Mutating a minibinder against an ERAP1-like C-terminal domain

The target was a bacterial ERAP1-like C-terminal domain-containing protein, possibly just one domain of it.

Target sequence: MLERTLTRTISGEIRTQDAPFLVSAILGNVYGRELAWAFVKTNWEKMDQMFPKQGLRRMCGGIVSLATPELERDVRDFFTTRKIDLGGKTLDQYLEQLRIAVTVRERDSRALRAYLDGYR

Starting binder: MSREEIIDQIVEIFEEIQDQALSGDPNEDSIEEIVEKFENPLRFADKNFSREILRAVIPAINFLLRRVKNSRSSRFLKKLKKAFARILKLYD

Modelled complex:
């Protein structure tokens, strides 16, 4: 179901002002976020051509939801390799928000483990 | 199940909670499953350790609740906190 929904975002079945929101929503879903991110990477050129620039930029805000160390690395590699520019400081701000989310996730998980390891 | 294995499972479940809440679109239908998974390792801990696990996880959820920005993640975490608080009362 999520794969079919993603495919429809670039098929012409969904209005181009709406499709970026749908992609972003799937990026925010823990079960679909990796599939959506792979879809964005694979179809970047098509999306860049189809979506209004503001819509594309807003869609990329969904990367702040990819809050694991592995996903953050993948995101940074993609934007760096492709030299993608979202205008102004928008990408830098999204990447900073993602960095913070990853840091909170890792710190809090580590603190819980350390507390339980130390309980006697 | 060893003490280390119990801790591993609890931390893994907490990481699932973090992933859902930080994603911005948590699956509220998964709450019952998450709670059931959390209760399983508690079967292998003594009563005092089970109580302490719950007393550690609830504040951890509160800390995460202060960091999320959207209503769906907040609702997801509040429902989980209520479920864990209810379970903690069984150890009183």
């Amino acid at each position: 179901m999520l794969e079919r929904t993603l495919t429809r975002t670039i098929s012409g079945e969904i209005r181009t002002q709406d499709a970026p929101f749908l992609v972003s929503a799937i990026l925010g879903n823990v079960y679909g976020r990796e599939l959506a991110w792979a879809f964005v990477k694979t179809n970047w050129e098509k999306m860049d051509q189809m979506f209004p620039k503001q819509g594309l930029r807003r869609m990329c805000g969904g990367i702040v939801s990819l809050a694991t160390p592995e996903l953050e690395r993948d995101v940074r590699d993609f934007f760096t390799t492709r030299k993608i520019d979202l205008g102004g400081k928008t990408l830098d701000q999204y990447l900073e928000q993602l960095r913070i989310a990853v840091t909170v996730r890792e710190r809090d998980s580590r603190a819980l483990r350390a507390y339980l390891d130390g309980y006697r | 199940m060893s003490r280390e294995e119990i801790i591993d499972q609890i931390v893994e479940i907490f990481e699932e909670i973090q992933d859902q809440a930080l994603s911005g679109d948590p699956n509220e239908d998964s709450i019952e499953e998450i709670v059931e998974k959390f209760e399983n390792p508690l079967r292998f801990a003594d009563k005092n350790f089970s109580r302490e696990i719950l007393r550690a996880v609830i504040p951890a959820i509160n800390f995460l609740l202060r960091r999320v920005k959207n209503s769906r993640s907040s609702r997801f975490l509040k429902k989980l906190k209520k479920a864990f608080a209810r379970i903690l009362k069984l150890y009183d």

All structures and effects on binding here are a prediction model's estimates, not measurements.

The first candidate combined I7V, I10V, D19L and E52L, and I'd call it a heavy loser for predicted binding. The model could no longer place the binder reliably. In the binder's first helix, Ile7 and Ile10 had rested on target Leu116, while Asp19 had formed salt bridges with target Arg33 and Arg105. Glu52, in its third helix, had hydrogen-bonded to target Tyr115. Leucine can make neither kind of polar bond, though the blame could not be apportioned.

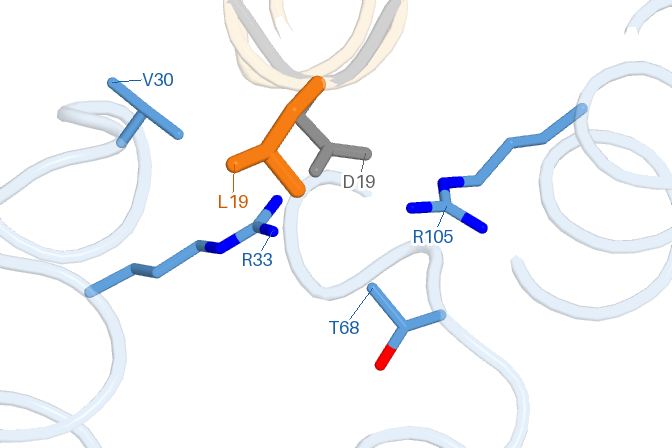
D19L on the earlier design's pose, with the old side chain gray, the new one orange, and target Val30, Arg33, Thr68 and Arg105 blue. Throughout, dashed lines are the polar contacts of just the one model drawn; the description keeps to bonds found in a majority of the models.

For I10N, F14L, D19E and N48G, the predicted outcome against the starting design was a large loss, again without a dependable pose. Binder Phe14 had lain against target Asp108, Ser109 and Leu112. Shrinking that ring and making position 10 polar plausibly weakened the hydrophobic face of the helix, even with the charge at 19 preserved.

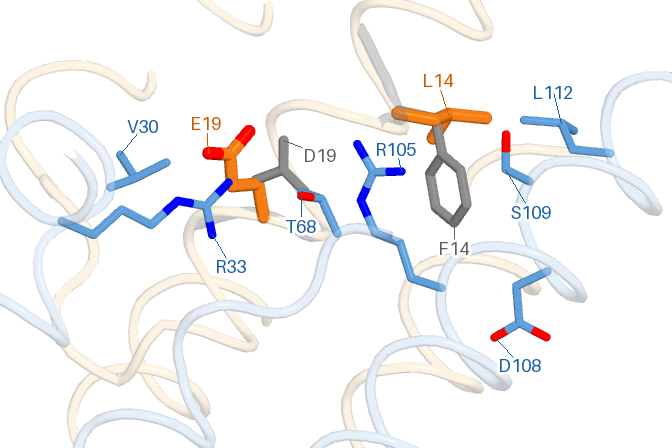
D19E and F14L on the earlier design's pose, with target Arg33, Arg105, Asp108, Ser109 and Leu112.

Under I7V and D25F, the modelled interface became neither stronger nor weaker. Binder Val7 gave up target Asp117 but kept Leu116, and Phe25, in a binder loop, settled against target Gly28. Trimming position 7 seemed tolerable, so it was unlikely to explain the first candidate alone.

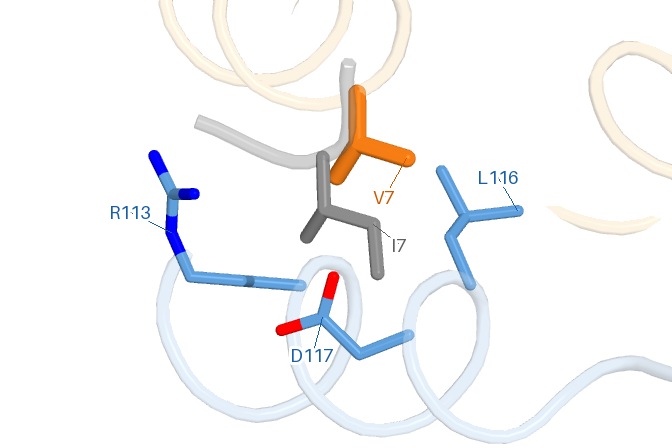
I7V with target Arg113, Leu116 and Asp117.

Next came Q20V, and its predicted consequence for complex formation was a gain. Binder Gln20, in the first helix, had touched target Val30 and hydrogen-bonded to Tyr31. Valine sacrificed the bond but stayed on Val30, which binder Asp19 now also reached. A compact nonpolar group probably suited this patch better than a flexible amide. This became the working design.

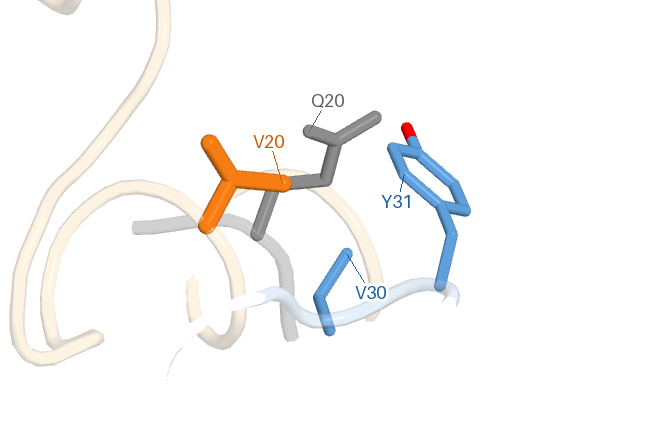
Q20V with target Val30 and Tyr31.

I'd call Q18I neutral for predicted binding. Binder Gln18 had hydrogen-bonded to target Ser109 and the backbone of Arg105, whereas isoleucine simply leaned on Arg105. Those bonds were apparently dispensable, perhaps because an arginine's aliphatic stem offers a reasonable packing surface. The mutation was set aside.

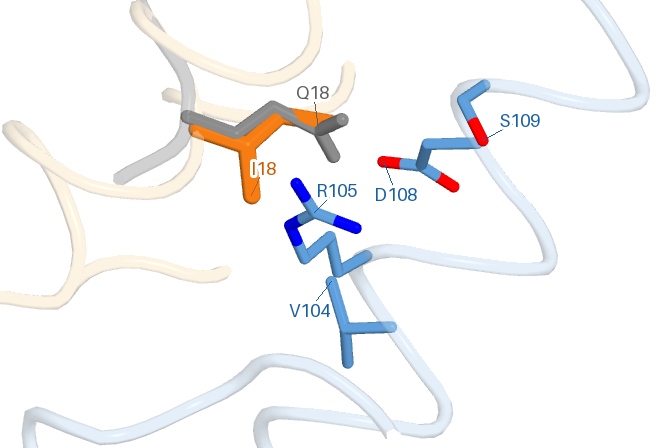
Q18I with target Val104, Arg105, Asp108 and Ser109.

With R3Q, D25Q and A60R, the computed outcome relative to the working design was a gain. Binder Gln3 lost the arginine's hydrogen bond to the backbone of target Tyr119, while Gln25 made a main-chain hydrogen bond with target Gly28. In the binder's third helix, Arg60 reached target Leu112, which alanine had not. Extra cover for that leucine may have helped, although no mutation was isolated. All three were kept.

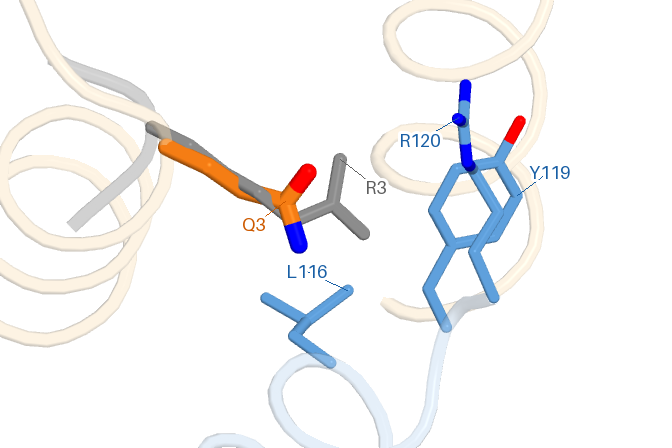
R3Q with target Leu116, Tyr119 and Arg120.

Under E15K, Q18I, F63K and K82D, the predicted interface became stronger. Binder Lys63, in the third helix, formed a salt bridge with target Asp108, which phenylalanine had only brushed. Lys15 still lay on target Arg105 and Ser109, exchanging like-charge proximity to Glu106 for the same with Arg105. Binder Asp82 had no stable target contact. Since Q18I alone had been neutral, I suspected the charge changes, and all four joined the working design.

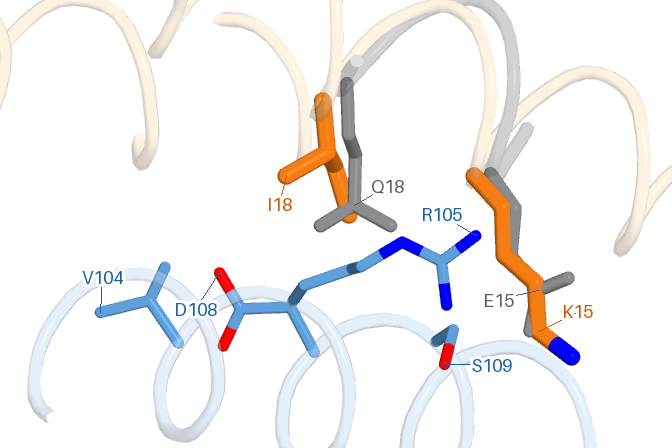
E15K and Q18I with target Val104, Arg105, Asp108 and Ser109.

The set V20A, L22F, A56M and V57E brought a large predicted loss in complex formation, leaving no trustworthy pose. Binder Val57 had sat on target Leu112, an unfavorable spot to bury a carboxylate. Larger side chains may also have crowded target Tyr115 at binder position 56, or Ala101 and Val104 at 22, while Ala20 offered target Val30 less surface.

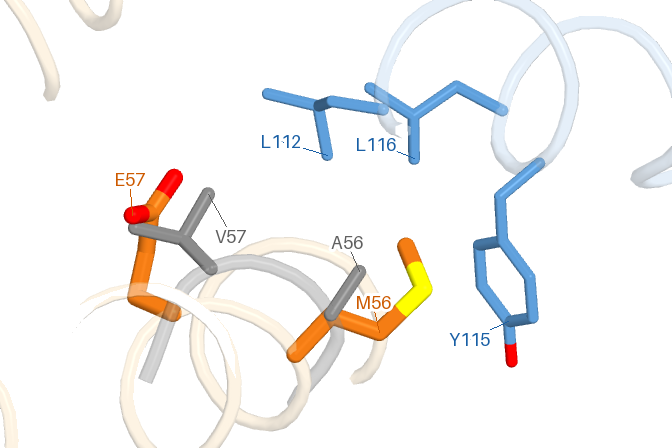
A56M and V57E on the earlier design's pose, with target Leu112, Tyr115 and Leu116.

I'd call E16P, D19E and S23N a heavy loser for modelled binding. Binder Pro16 lost the glutamate's hydrogen bond and packing with target Tyr31, and proline also tends to distort a helix. Glu19 kept its salt bridges but left target Val30, while Asn23 bonded to the backbone of target Val64, where serine had used Gly28. This end of the first helix seemed sensitive to geometry as well as charge.

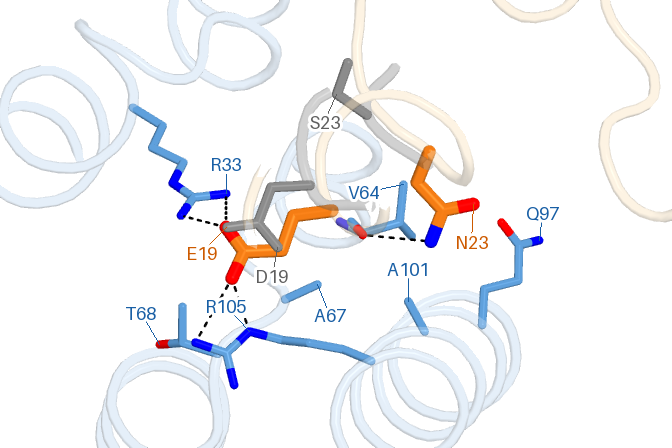
D19E and S23N with target Arg33, Val64, Ala67 and Arg105.

For F14N, K15Y, I53M and L64N, the predicted result against the working design was a large loss. Binder Asn14 hydrogen-bonded to target Asp108 and Ser109, Tyr15 did so to Glu106, and Met53 reached Leu116 and Tyr119. However, the Phe14 ring was gone, and binder Glu52 had come away from target Tyr115. My inference was that new polar bonds could not repay the lost packing.

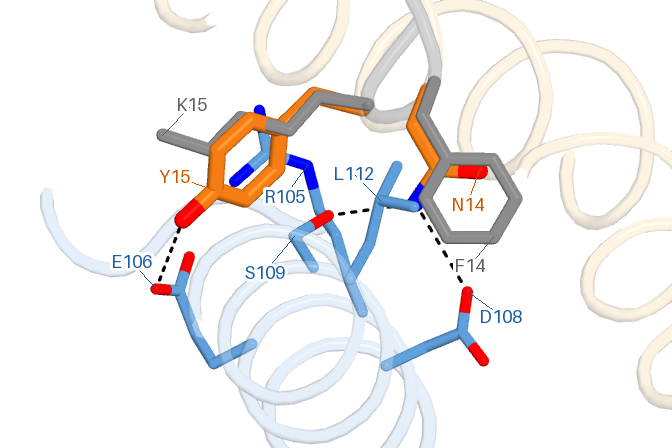
F14N and K15Y with target Arg105, Glu106, Asp108, Ser109 and Leu112.

Under D8S, V11D, F49L and E52D, the modelled interface became much weaker. The salt bridge to target Arg113 moved from binder position 8 to 11, putting a charge where valine had packed. Binder Leu49 still met target Tyr119, but the shorter Asp52 bonded to Tyr119 and abandoned Tyr115. Glutamate's reach may have mattered, since it had engaged both rings.

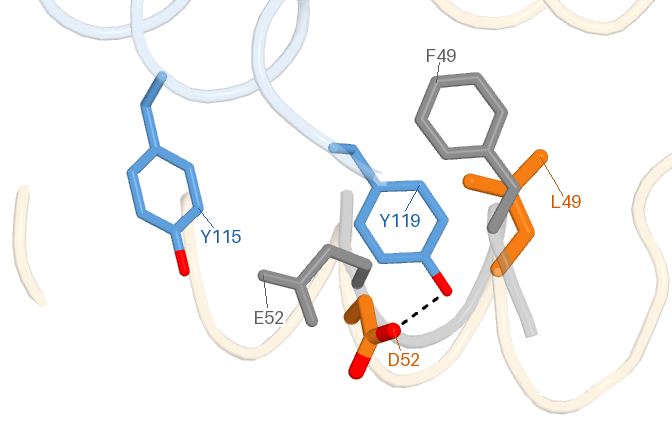
E52D and F49L with target Tyr115 and Tyr119.

The predicted consequence of I7M, F49E, I53A and K63Q was a loss in complex formation. Binder Met7 kept the isoleucine's partners, and position 53 stayed marginal. But Glu49 hardly reached target Tyr119, and Gln63 forfeited the salt bridge to target Asp108. Losing either the aromatic packing or the ion pair could have been responsible.

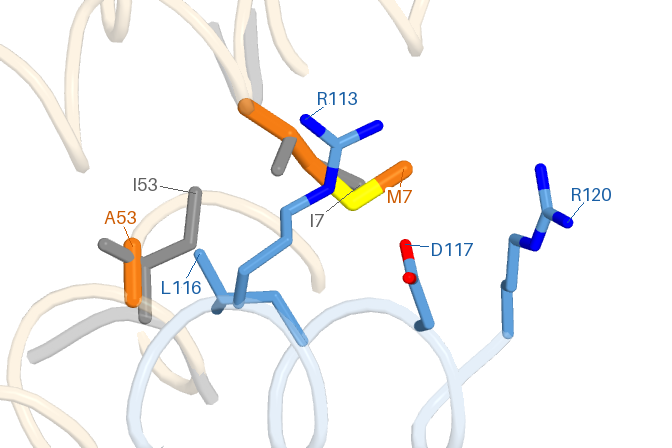
I7M and I53A with target Arg113, Leu116, Asp117 and Arg120.

I'd call Q3R, R43K, A56G and R60Q neutral for expected binding. Binder Arg3 added contact with target Arg120, Gly56 largely let go of target Tyr115, and Lys43 stayed clear of the interface. Gln60 still covered target Leu112, suggesting that length mattered more there than charge, though opposing effects could have cancelled. None was retained.

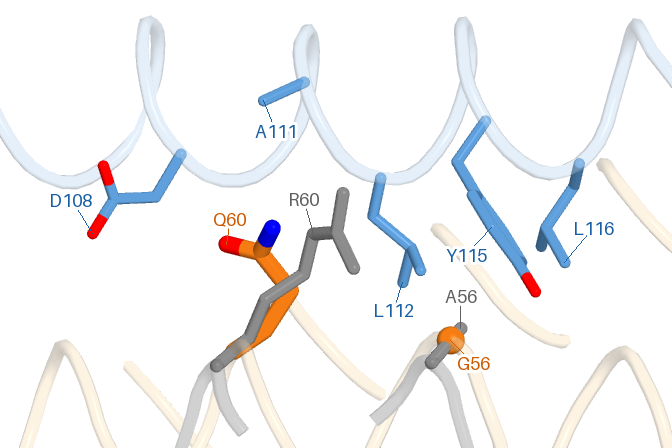
R60Q and A56G with target Asp108, Leu112 and Tyr115.

For L77Y, the computed binding outcome was a loss relative to the working design. Neither residue at this position in the binder's fourth helix had a stable target contact, so the contacts offered no direct explanation. Binder Lys63 lost its salt bridge and Leu22 left target Val104, perhaps because the bulkier ring shifted the bundle.

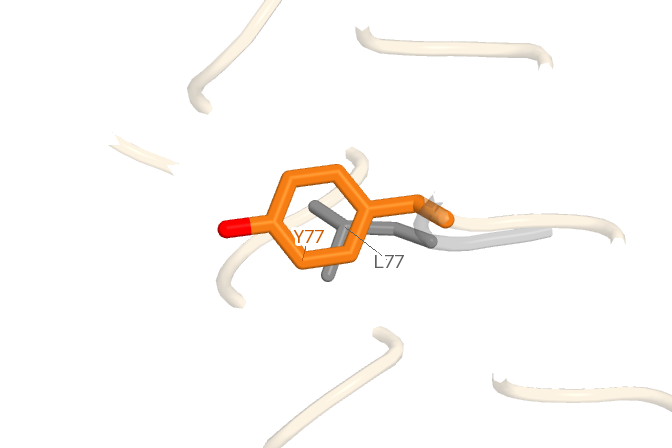
L77Y, with no target residue near enough to draw.

Under E4W, F14E, D19E and K63I, the predicted interface became far weaker, and the pose was uncertain. Binder Glu4 had only grazed the target. Glu14, however, put an acid where the ring had met target Asp108 and Leu112, and Ile63 could not pair with Asp108. Once again, changes at binder positions 14 and 19 accompanied a steep fall.

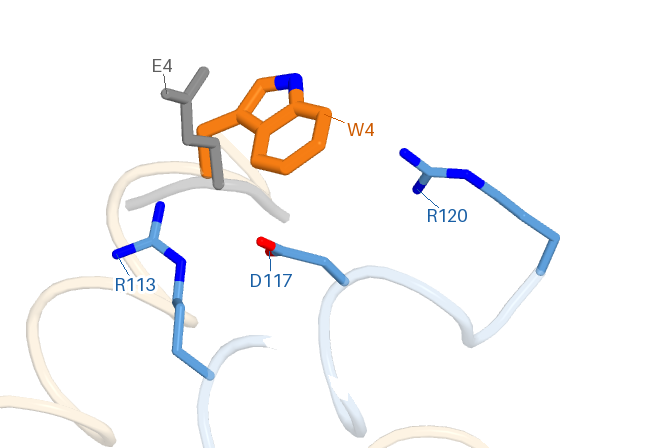
E4W on the earlier design's pose, with target Arg113, Asp117 and Arg120.

The pair L22R and R72K brought a predicted gain in complex formation. Binder Leu22 had lain on target Ala101 and Val104. Arginine kept Ala101 and added a hydrogen bond to the backbone of target Val64, a job suited to its long stem and polar tip. Binder Lys72 had no lasting target contact, making Arg22 the likelier, though unproven, cause. Both were kept.

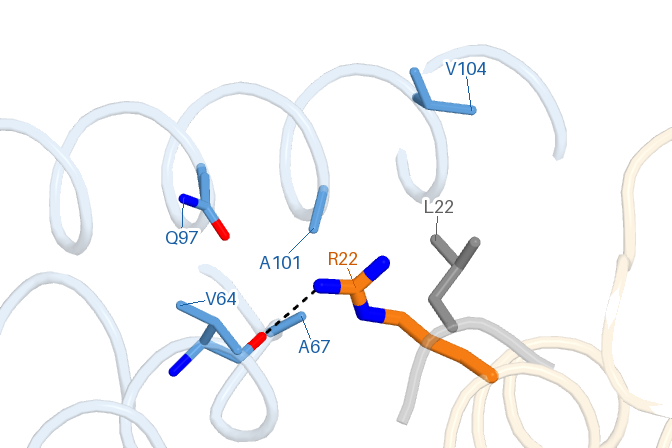
L22R with target Val64, Ala101 and Val104.

That design was the best overall, with a confidently modelled interface and far better predicted binding than the start. It carried R3Q, E15K, Q18I, Q20V, L22R, D25Q, A60R, F63K, R72K and K82D.

Final binder: MSQEEIIDQIVEIFKEIIDVARSGQPNEDSIEEIVEKFENPLRFADKNFSREILRAVIPRINKLLRRVKNSKSSRFLKKLKDAFARILKLYD

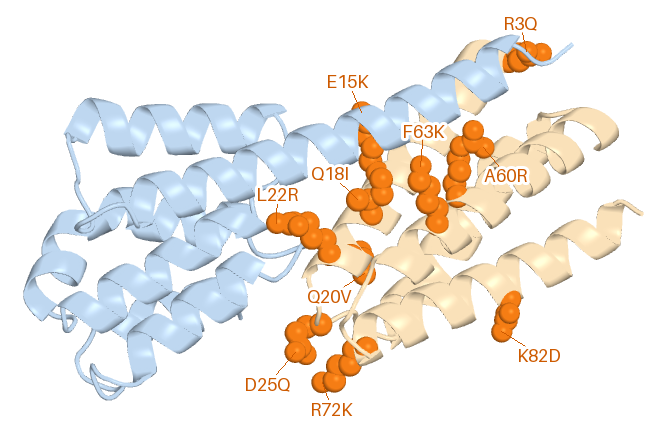
The whole final complex, with the target pale blue, the binder pale orange, and side chains differing from the start as orange spheres.

The predictions favored a hydrophobic center, with binder Ile7, Ile10, Val11, Phe14 and Val57 covering target Leu112 and Leu116, and a long side chain at 60 alongside. They favored acids at binder positions 8 and 19 for target Arg113, Arg33 and Arg105, and a basic residue near target Asp108, which binder Arg67 supplied in the final model. Binder Phe49 and Glu52 suited target Tyr115 and Tyr119. At the other end, target Val30 and Tyr31 were best met by binder Val20 and Glu16, with Arg22 reaching the backbone of target Val64.

The predictions argued against polar or charged replacements in the hydrophobic center, proline in the first helix, and tyrosine at binder position 77. Every candidate that altered binder Phe14, Asp19 or Glu52 fared much worse, even with conservative substitutions. Those mutations always came with others, but I would leave these residues alone.